Side-chain swaps in a nanobody against an SCP-2 family protein

The target is an SCP-2 sterol transfer family protein, or possibly one domain of it, from a Gammaproteobacteria bacterium. The site is a mostly helical surface that mixes small polar residues, hydrophobic side chains and lysines.

Target sequence: MLNLFGNDWMSKYKDEWNKDPYLAKKLNEIKFTSTIGYGFPDEPRPRACIVIKNGYVVEAGNYTGQPLNWDLRAKQTHWEEWINREVSSTGLGLAWSTGKLKFIKGDYKEMIKSPAMSSPFIKSFSAMSRIS

Starting nanobody: QVQLVESGGGLVQPGGSLRLSCAASGFTFSESIMSWVRQAPGEGFEWVSSIFPGGITIDGDSAKGRFTTSRDDAKNTLYLQMSNLQPEDTGVYYCATGPFFFFPDPDASWGQGTQVTVSS

The predicted pose of the binder on its target:
């Protein structure tokens, strides 16, 4: 069992992201370039991040101070719940609205108004559910 | 079983107003995200708005400034107050479970729709 957001876990997340045509390839079509942090709500910094260039993850691992566009925090029990079953668009929306998933950086409302971003964003959580 | 029943549609002149209702049953309405979706004749579905538990709303471009989405959790009812209606607003209006049309939950439920016709 891989430690959540550990280097080995993040390496597998990169692989799942990059092989998913509904995630990496779709984001490549809009040349999406961003850095996303992942962590827990009671910590000053995220545990890990991914660096995305033109839709594909080019770096994944420990957070070492990279400038972030997105910074996503949830309790470990909530991350584990989403990893054990694929999160739906309804589930993600409820997680945001009830505070289970916190956006320290990035704006959920603006993301869901953009079909080019919202579908891959939800698929990024689906990629987590495939890591075992 | 989930049931969604829209009502309040009708014929209205340009500039007029309508209030649509959606009566819900068979699920915990107060904990659900609800949406309004519309379909003009010969067109695809267009997301109008979504409302979250606690009353937070997110409006699509067509609704901004003219339509107000609300919910009454005690009555299990979703509302759409439409104002300054124009012929382009003509269509069938559906309520649905879930956050927005583009990425529906596979288990999303839809009502039968209510017709809104804006014509002089």
């Amino acid at each position: 069992m891989l430690n959540l957001f550990g280097n080995d876990w993040m390496s597998k997340y990169k692989d799942e992201w990059n092989k998913d045509p509904y995630l990496a390839k779709k984001l490549n079509e809009i040349k999406f370039t961003s850095t996303i942090g992942y962590g827990f709500p009671d910590e000053p910094r995220p545990r890990a991040c991914i660096v995305i260039k033109n839709g594909y993850v080019v770096e994944a691992g420990n957070y070492t101070g990279q400038p972030l566009n997105w910074d996503l925090r949830a309790k470990q029990t909530h991350w584990e719940e989403w990893i054990n079953r694929e999160v739906s668009s309804t589930g993600l929306g409820l997680a945001w609205s009830t505070g289970k998933l916190k956006f320290i950086k990035g704006d959920y409302k603006e993301m869901i108004k953009s079909p080019a971003m919202s579908s891959p964003f939800i698929k990024s959580f689906s990629a987590m559910s495939r890591i075992s | 079983q989930v049931q969604l029943v829209e009502s309040g549609g009708g014929l209205v002149q340009p500039g007029g107003s309508l209030r649509l209702s959606c009566a819900a049953s068979g699920f915990t309405f107060s904990e659900s995200i609800m949406s309004w979706v519309r379909q003009a004749p010969g067109e695809g579905f267009e997301w109008v708005s979504s409302i979250f538990p606690g009353g937070i709303t997110i409006d699509g471009d067509s609704a901004k400034g003219r339509f107000t989405t609300s919910r009454d959790d005690a009555k299990n009812t979703l509302y759409l107050q439409m104002s300054n209606l124009q012929p382009e607003d003509t269509g069938v209006y559906y309520c649905a479970t879930g956050p927005f049309f583009f990425f529906p939950d596979p288990d999303a439920s839809w009502g039968q729709g209510t017709q809104v016709t804006v014509s002089s």

At the outset, the binder's CDR1 and CDR2 loops cover target Thr90, Gly93, Leu94, Trp96 and Ser97, with CDR2 also reaching Lys109, Ile112 and Lys113. CDR3 meets target Ser89, Thr90, Pro115, Ser119 and Ile122. Every structure, gain, loss and tie described here is computed, not measured. Each design is built on and compared with the current lead, initially the starting nanobody.

1. What do F52S in CDR2 and P99L in CDR3 do? Result: They are predicted to impair binding severely. Binder Phe52 lay against target Gly93, Trp96 and Ser97, and binder Pro99 against target Ser89 and Thr90. The variant cannot be placed reliably. Losing a broad aromatic face may be the cause, although removing proline could also loosen CDR3.

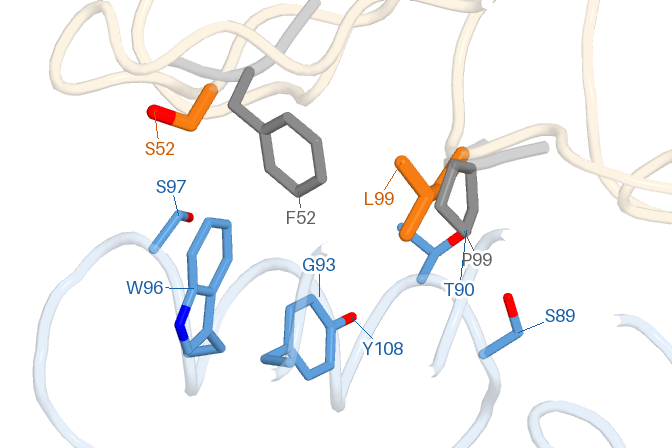
F52S and P99L near target Ser89, Thr90 and Trp96, with old side chains gray, new ones orange and target residues blue. Throughout, dashed lines are the polar contacts of just the one model drawn; the text counts only contacts that most of the models share.

2. How do the CDR3 swaps F102L and P104Y fare? Result: Predicted affinity is lower. Binder Phe102 touched target Pro115, while binder Pro104 had no stable partner. No dependable arrangement emerges, so new contacts cannot explain the loss; the proline may help shape the loop.

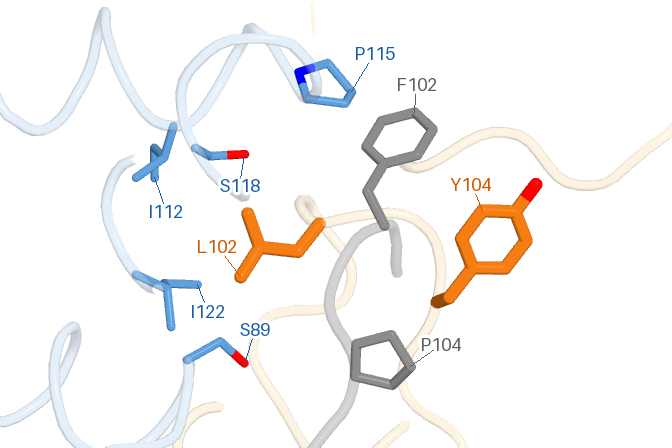
F102L and P104Y with target Ile112, Pro115 and Ser118.

3. What follows from I56Q in CDR2 and F103Y in CDR3? Result: The pair is predicted to improve binding. Binder Gln56 keeps isoleucine's contact with target Trp96, while binder Tyr103 gives up phenylalanine's contacts with target Ser119 and Ile122. The backbone of binder Asp59 gains a hydrogen bond to target Lys113, and binder Ile58 leaves target Ile112. These shifts do not clearly explain the gain. Both swaps enter the current lead.

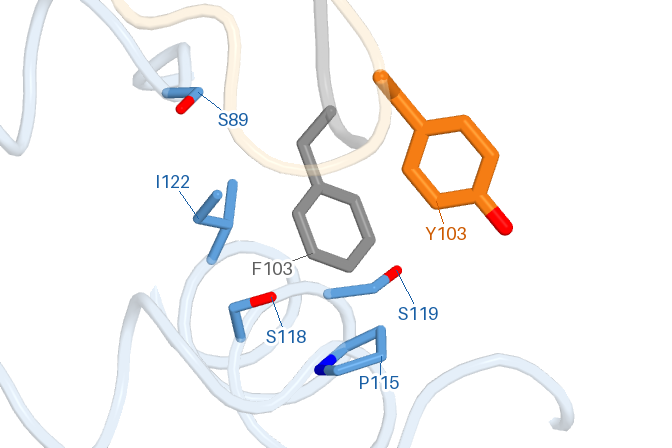
F103Y with target Pro115, Ser119 and Ile122.

4. What if CDR2 takes two serines, P53S and Q56S? Result: The design is far less likely to bind, by the model. Binder Pro53 rested on target Leu94, and binder Gln56 on target Trp96. The variant's placement is uncertain, but small polar serines plausibly cover these hydrophobic residues poorly.

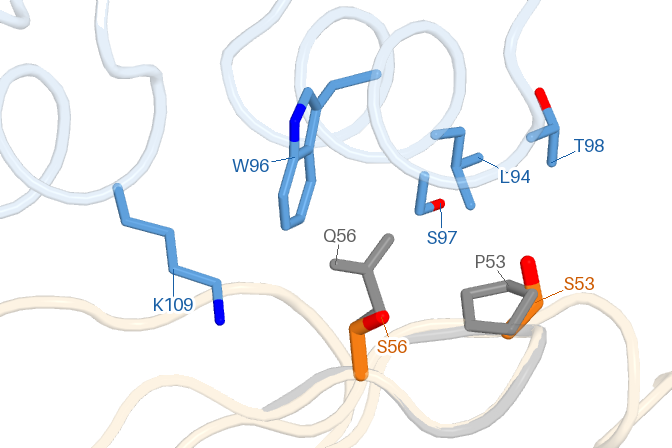
P53S and Q56S laid onto the earlier pose, with target Leu94 and Trp96.

5. How does CDR3 respond to P99V and F102P? Result: These swaps are predicted to boost binding. Binder Val99 only grazes target Thr90, and binder residue 102 moves from target Lys113, Ser114 and Pro115 to Ser118, Ser119 and Ile122. Binder Phe100 and Phe101 gain target Ile112 and Lys113 respectively. The backbone of binder Tyr103 bonds to target Ser89, though binder Asp59 loses its bond. Relocating the proline may reshape the loop to present its hydrophobic residues better. This becomes the current lead.

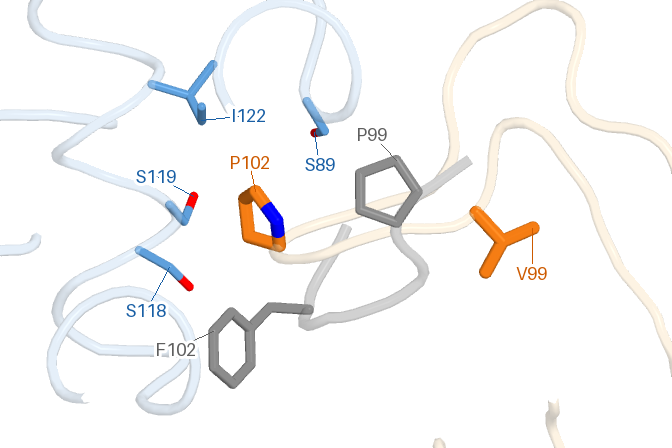
P99V and F102P with target Ser118, Ser119 and Ile122, the old binder laid onto the new pose.

6. What comes of V99M and D105N in CDR3? Result: Predicted affinity is much lower. Binder Asp105 hydrogen-bonded to target Thr90 and to the backbone of Ser89 and Thr90, whereas asparagine holds no lasting contact. Binder Met99 stays marginal, and binder Pro102 loses target Ser118, Ser119 and Ile122. A neutral amide probably suits those backbone NH groups less well than a carboxylate, though methionine may contribute.

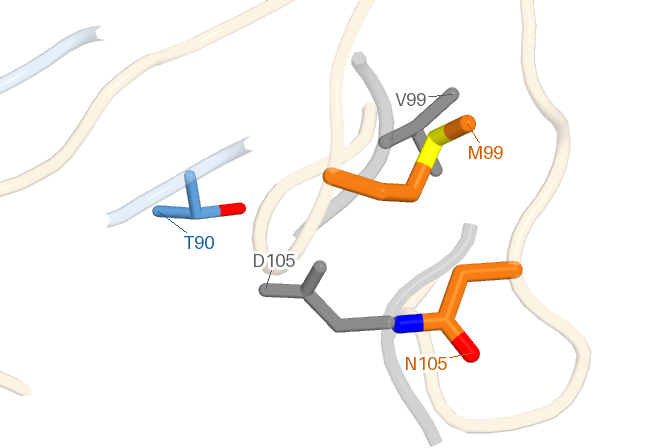
V99M and D105N with target Thr90, the old binder laid onto the new pose.

7. What about D105N with the CDR2 swap D59H? Result: The combination is predicted to diminish binding. Binder Asn105 merely brushes target Thr90, and binder His59 lacks aspartate's faint contact with target Lys113. Binder Phe100 also leaves target Ile112. This second loss with asparagine points toward the Asp105 hydrogen bonds, without isolating them.

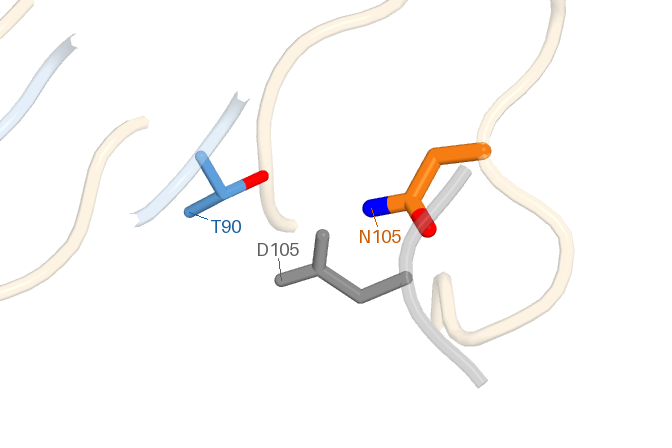
D105N with target Thr90, the old binder laid onto the new pose.

8. How do Q56Y in CDR2 and G98Q in CDR3 compare? Result: Predicted affinity is lower. Binder Tyr56 keeps target Trp96 and adds Lys109, which binder Ile58 loses. Binder Gln98, like glycine, scarcely reaches target Thr90. Tyrosine may simply displace its neighbor, but CDR3 gains hydrogen bonds, so the cause is unclear.

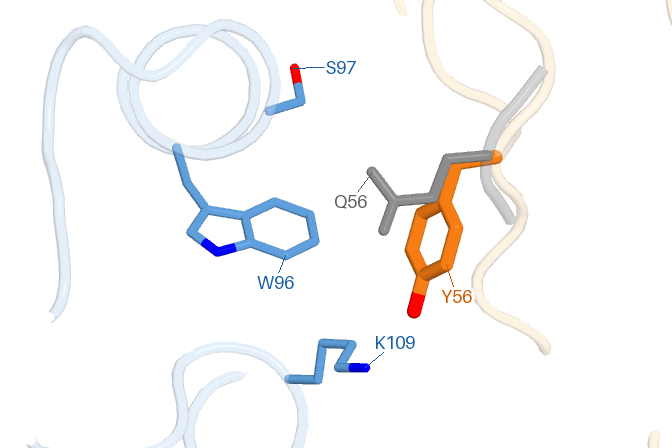
Q56Y with target Trp96, Ser97 and Lys109.

9. What is the effect of G98S and F100V in CDR3? Result: They are predicted to impair binding. Binder Ser98 settles against target Thr90, but binder Val100 loses phenylalanine's contact with target Ile112. Binder Asp105 also loses its bonds to the target backbone, suggesting that the loop sits less favorably.

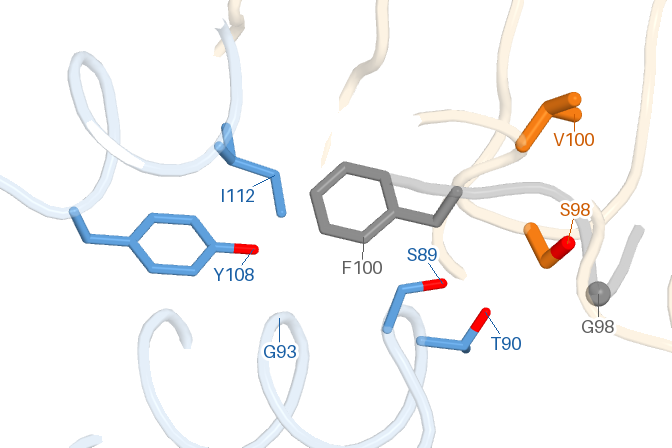
G98S and F100V with target Ser89, Thr90 and Ile112.

10. What happens with F100L and F101G in CDR3? Result: Predicted affinity is higher. Binder Leu100 retains target Ile112, adds Thr90 and hydrogen-bonds through its backbone to Ser89. Binder Gly101 gives up most of phenylalanine's contact with target Ile112 and Lys113. Binder Ile58 regains target Ile112, and binder Pro102 shifts to target Lys113 and Pro115. Less bulk and a flexible glycine may let leucine seat closely. Both swaps join the current lead.

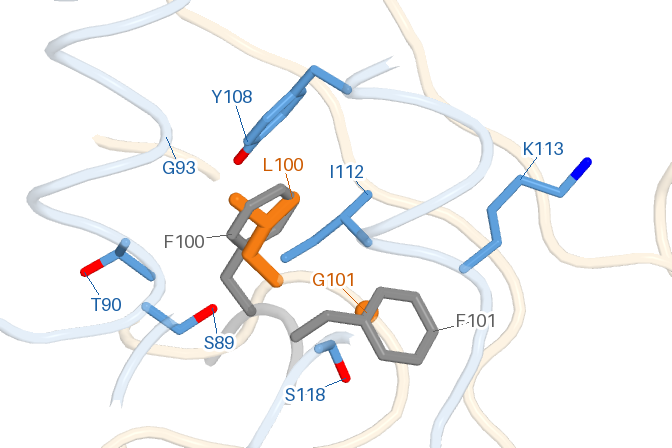
F100L and F101G with target Ser89, Thr90, Ile112 and Lys113.

11. Where do V99F and L100V in CDR3 leave the design? Result: Predicted affinity is about the same. Binder Val100 disengages, while binder Phe99 takes over target Ile112 and makes backbone hydrogen bonds to target Ser89 and Thr90. One position apparently substitutes for its neighbor. The current lead stays.

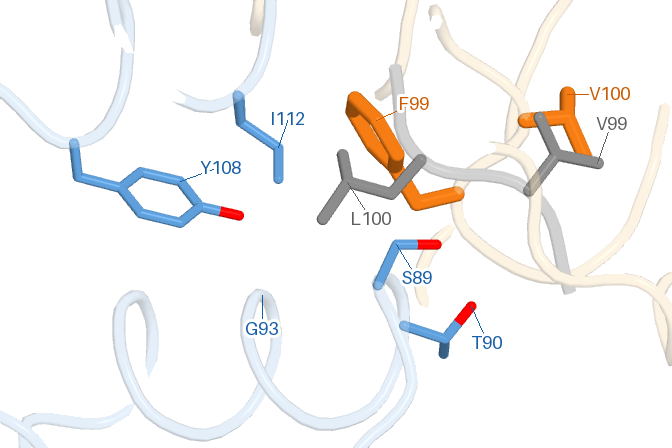
V99F and L100V with target Ser89, Thr90 and Ile112.

12. What do T57Q in CDR2 and P102W in CDR3 bring? Result: The design is about as likely to bind, by the model. Binder residue 57 still only skims target Lys109. Binder Trp102 keeps target Pro115 but not Lys113, while binder Tyr103 gains hydrogen bonds to target Ser89 and Lys123. The changes may offset each other, and neither swap is kept.

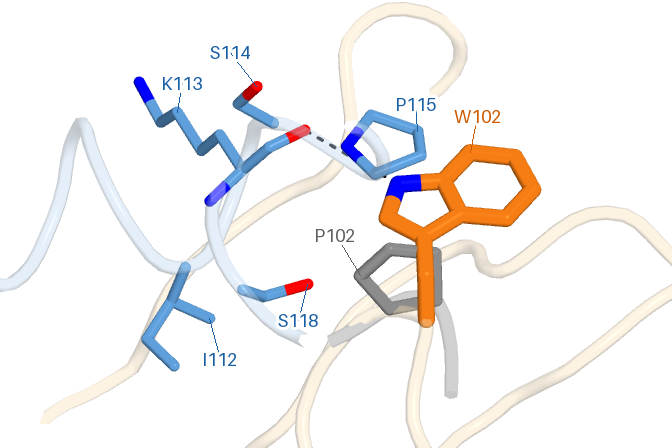
P102W with target Lys113, Ser114 and Pro115.

13. How does CDR3 take L100F and D105E? Result: They are predicted to diminish binding sharply. Binder Phe100 adds target Gly93 and Tyr108 but loses leucine's backbone bond to Ser89. Binder Glu105 keeps aspartate's hydrogen bonds and adds others, while binder Gln56 loses target Lys109. The contacts hardly explain so large a drop; the bigger side chains may strain the fit.

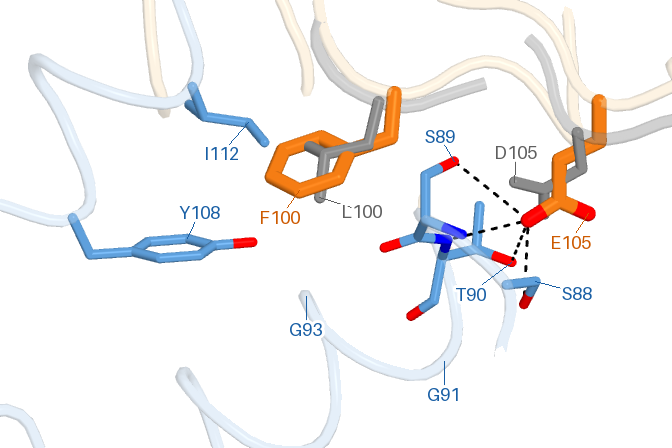
L100F and D105E with target Ser88, Ser89, Thr90 and Tyr108.

14. What if CDR2 carries P53K and Q56E? Result: The design is less likely to bind, by the model. Binder Lys53 loses proline's contact with target Leu94. Binder Glu56 forms a salt bridge with target Lys109, where glutamine had a hydrogen bond, but leaves Trp96. The charge pair seemingly cannot repay the lost hydrophobic contact.

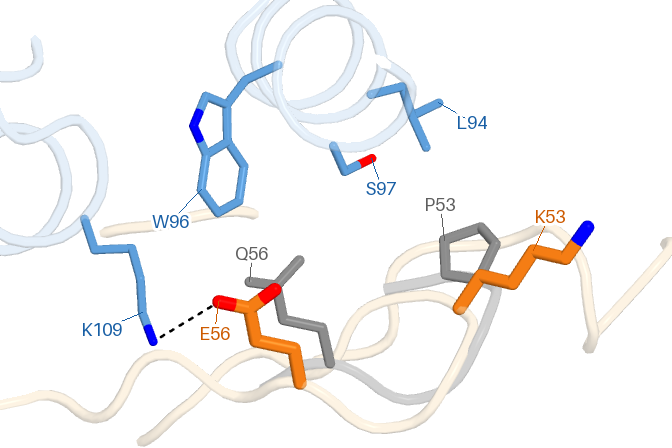
P53K and Q56E with target Leu94, Trp96 and Lys109.

15. How do F52L in CDR2 and L100I in CDR3 fare? Result: Predicted affinity is far lower. Binder Leu52 still meets target Gly93, Trp96 and Ser97, though without an aromatic ring. Binder Ile100 touches only target Ser89, losing Thr90, Ile112 and the backbone bond, and binder Asp105 loses its bonds to the target backbone. Side-chain shape, beyond hydrophobicity, appears to matter at one or both positions.

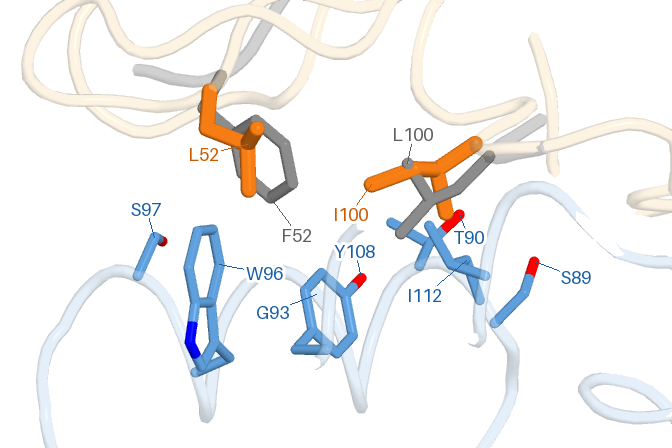
F52L and L100I with target Ser89, Trp96 and Ile112.

16. What about F52L with I58Q, both in CDR2? Result: This pair is predicted to impair binding greatly. The ring facing target Trp96 is gone, and a polar amide replaces binder Ile58, which lay against target Lys109, Ile112 and Lys113. The complex cannot be modelled with confidence. Phe52 is again implicated, but either swap could be responsible.

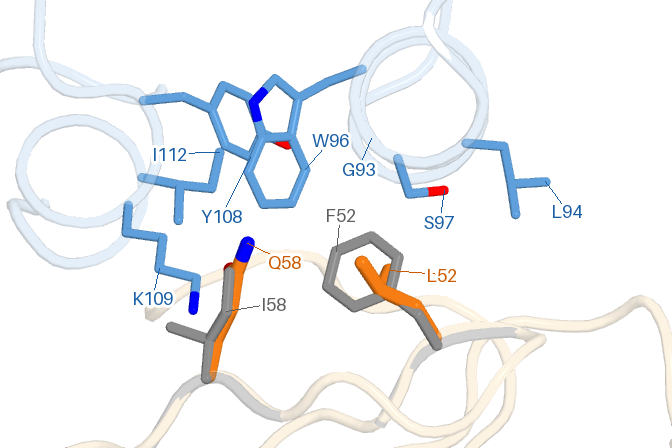
F52L and I58Q laid onto the earlier pose, with target Trp96, Lys109 and Ile112.

17. What follows from I58V in CDR2 and Y103F in CDR3? Result: Predicted affinity is essentially unchanged. Binder Val58 keeps isoleucine's partners, and binder Phe103 adds target Pro115 and Ser118 to Ser119, while binder Gln56 loses target Trp96 and Lys109. These conservative swaps seem tolerated together, but the current lead stays.

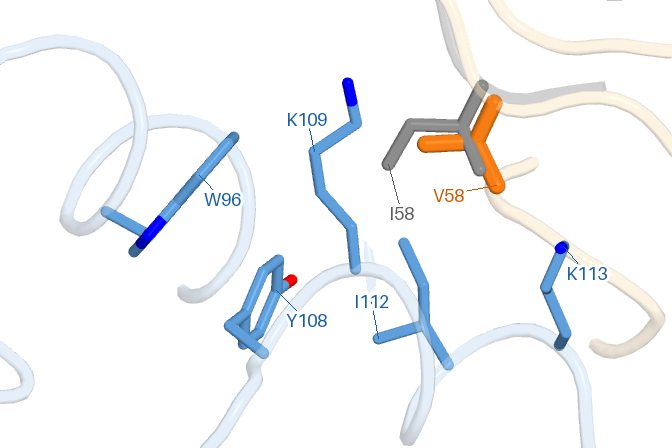
I58V with target Lys109, Ile112 and Lys113.

18. What do D59G in CDR2 and D105G in CDR3 do? Result: They are predicted to diminish binding greatly. Binder residue 59 remains at the fringe of target Lys113, while binder Gly105 loses all of aspartate's contacts with target Ser88, Ser89 and Thr90. Binder Gln56 also leaves target Lys109. The missing carboxylate at 105 is the likelier cause.

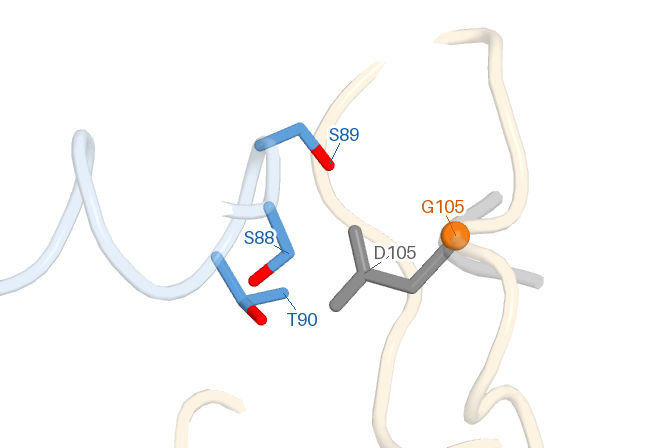
D105G with target Ser88, Ser89 and Thr90.

The best overall is design 10, which carries I56Q, P99V, F100L, F101G, F102P and F103Y. Its predicted affinity is much higher than the starting nanobody's, and its interface is modelled with confidence.

Final nanobody: QVQLVESGGGLVQPGGSLRLSCAASGFTFSESIMSWVRQAPGEGFEWVSSIFPGGQTIDGDSAKGRFTTSRDDAKNTLYLQMSNLQPEDTGVYYCATGVLGPYPDPDASWGQGTQVTVSS

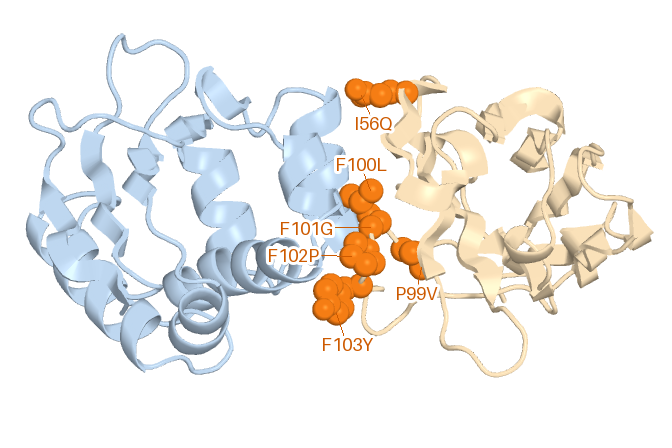
The whole final complex, with the target pale blue, the binder pale orange and side chains that differ from the start as orange spheres.

What does this target want from a binder? Since swaps came in pairs, single-position preferences are inferences. The predictions favor hydrophobic cover over target Gly93, Leu94 and Trp96, supplied by the binder's aromatic Phe52, Pro53 and the unvaried Ile33. Binder Gln56 spans target Trp96 and Lys109, while isoleucine or valine at binder 58 suits target Ile112 and the nearby lysines. The binder's framework Trp47 and Asp61, also unvaried, meet target Lys113.

In CDR3, the predictions favor aspartate at 105, hydrogen-bonded to target Ser89 and Thr90, and a hydrophobic side chain reaching target Ile112, either Leu100 or Phe99 paired with Val100, in a loop containing Gly101. Binder positions 57, 102 and 103 allow some variety. The predictions argue against replacing the binder's Phe52, Pro53 or Asp105, even with close relatives at 52 and 105, and against treating extra contacts as proof of a better design.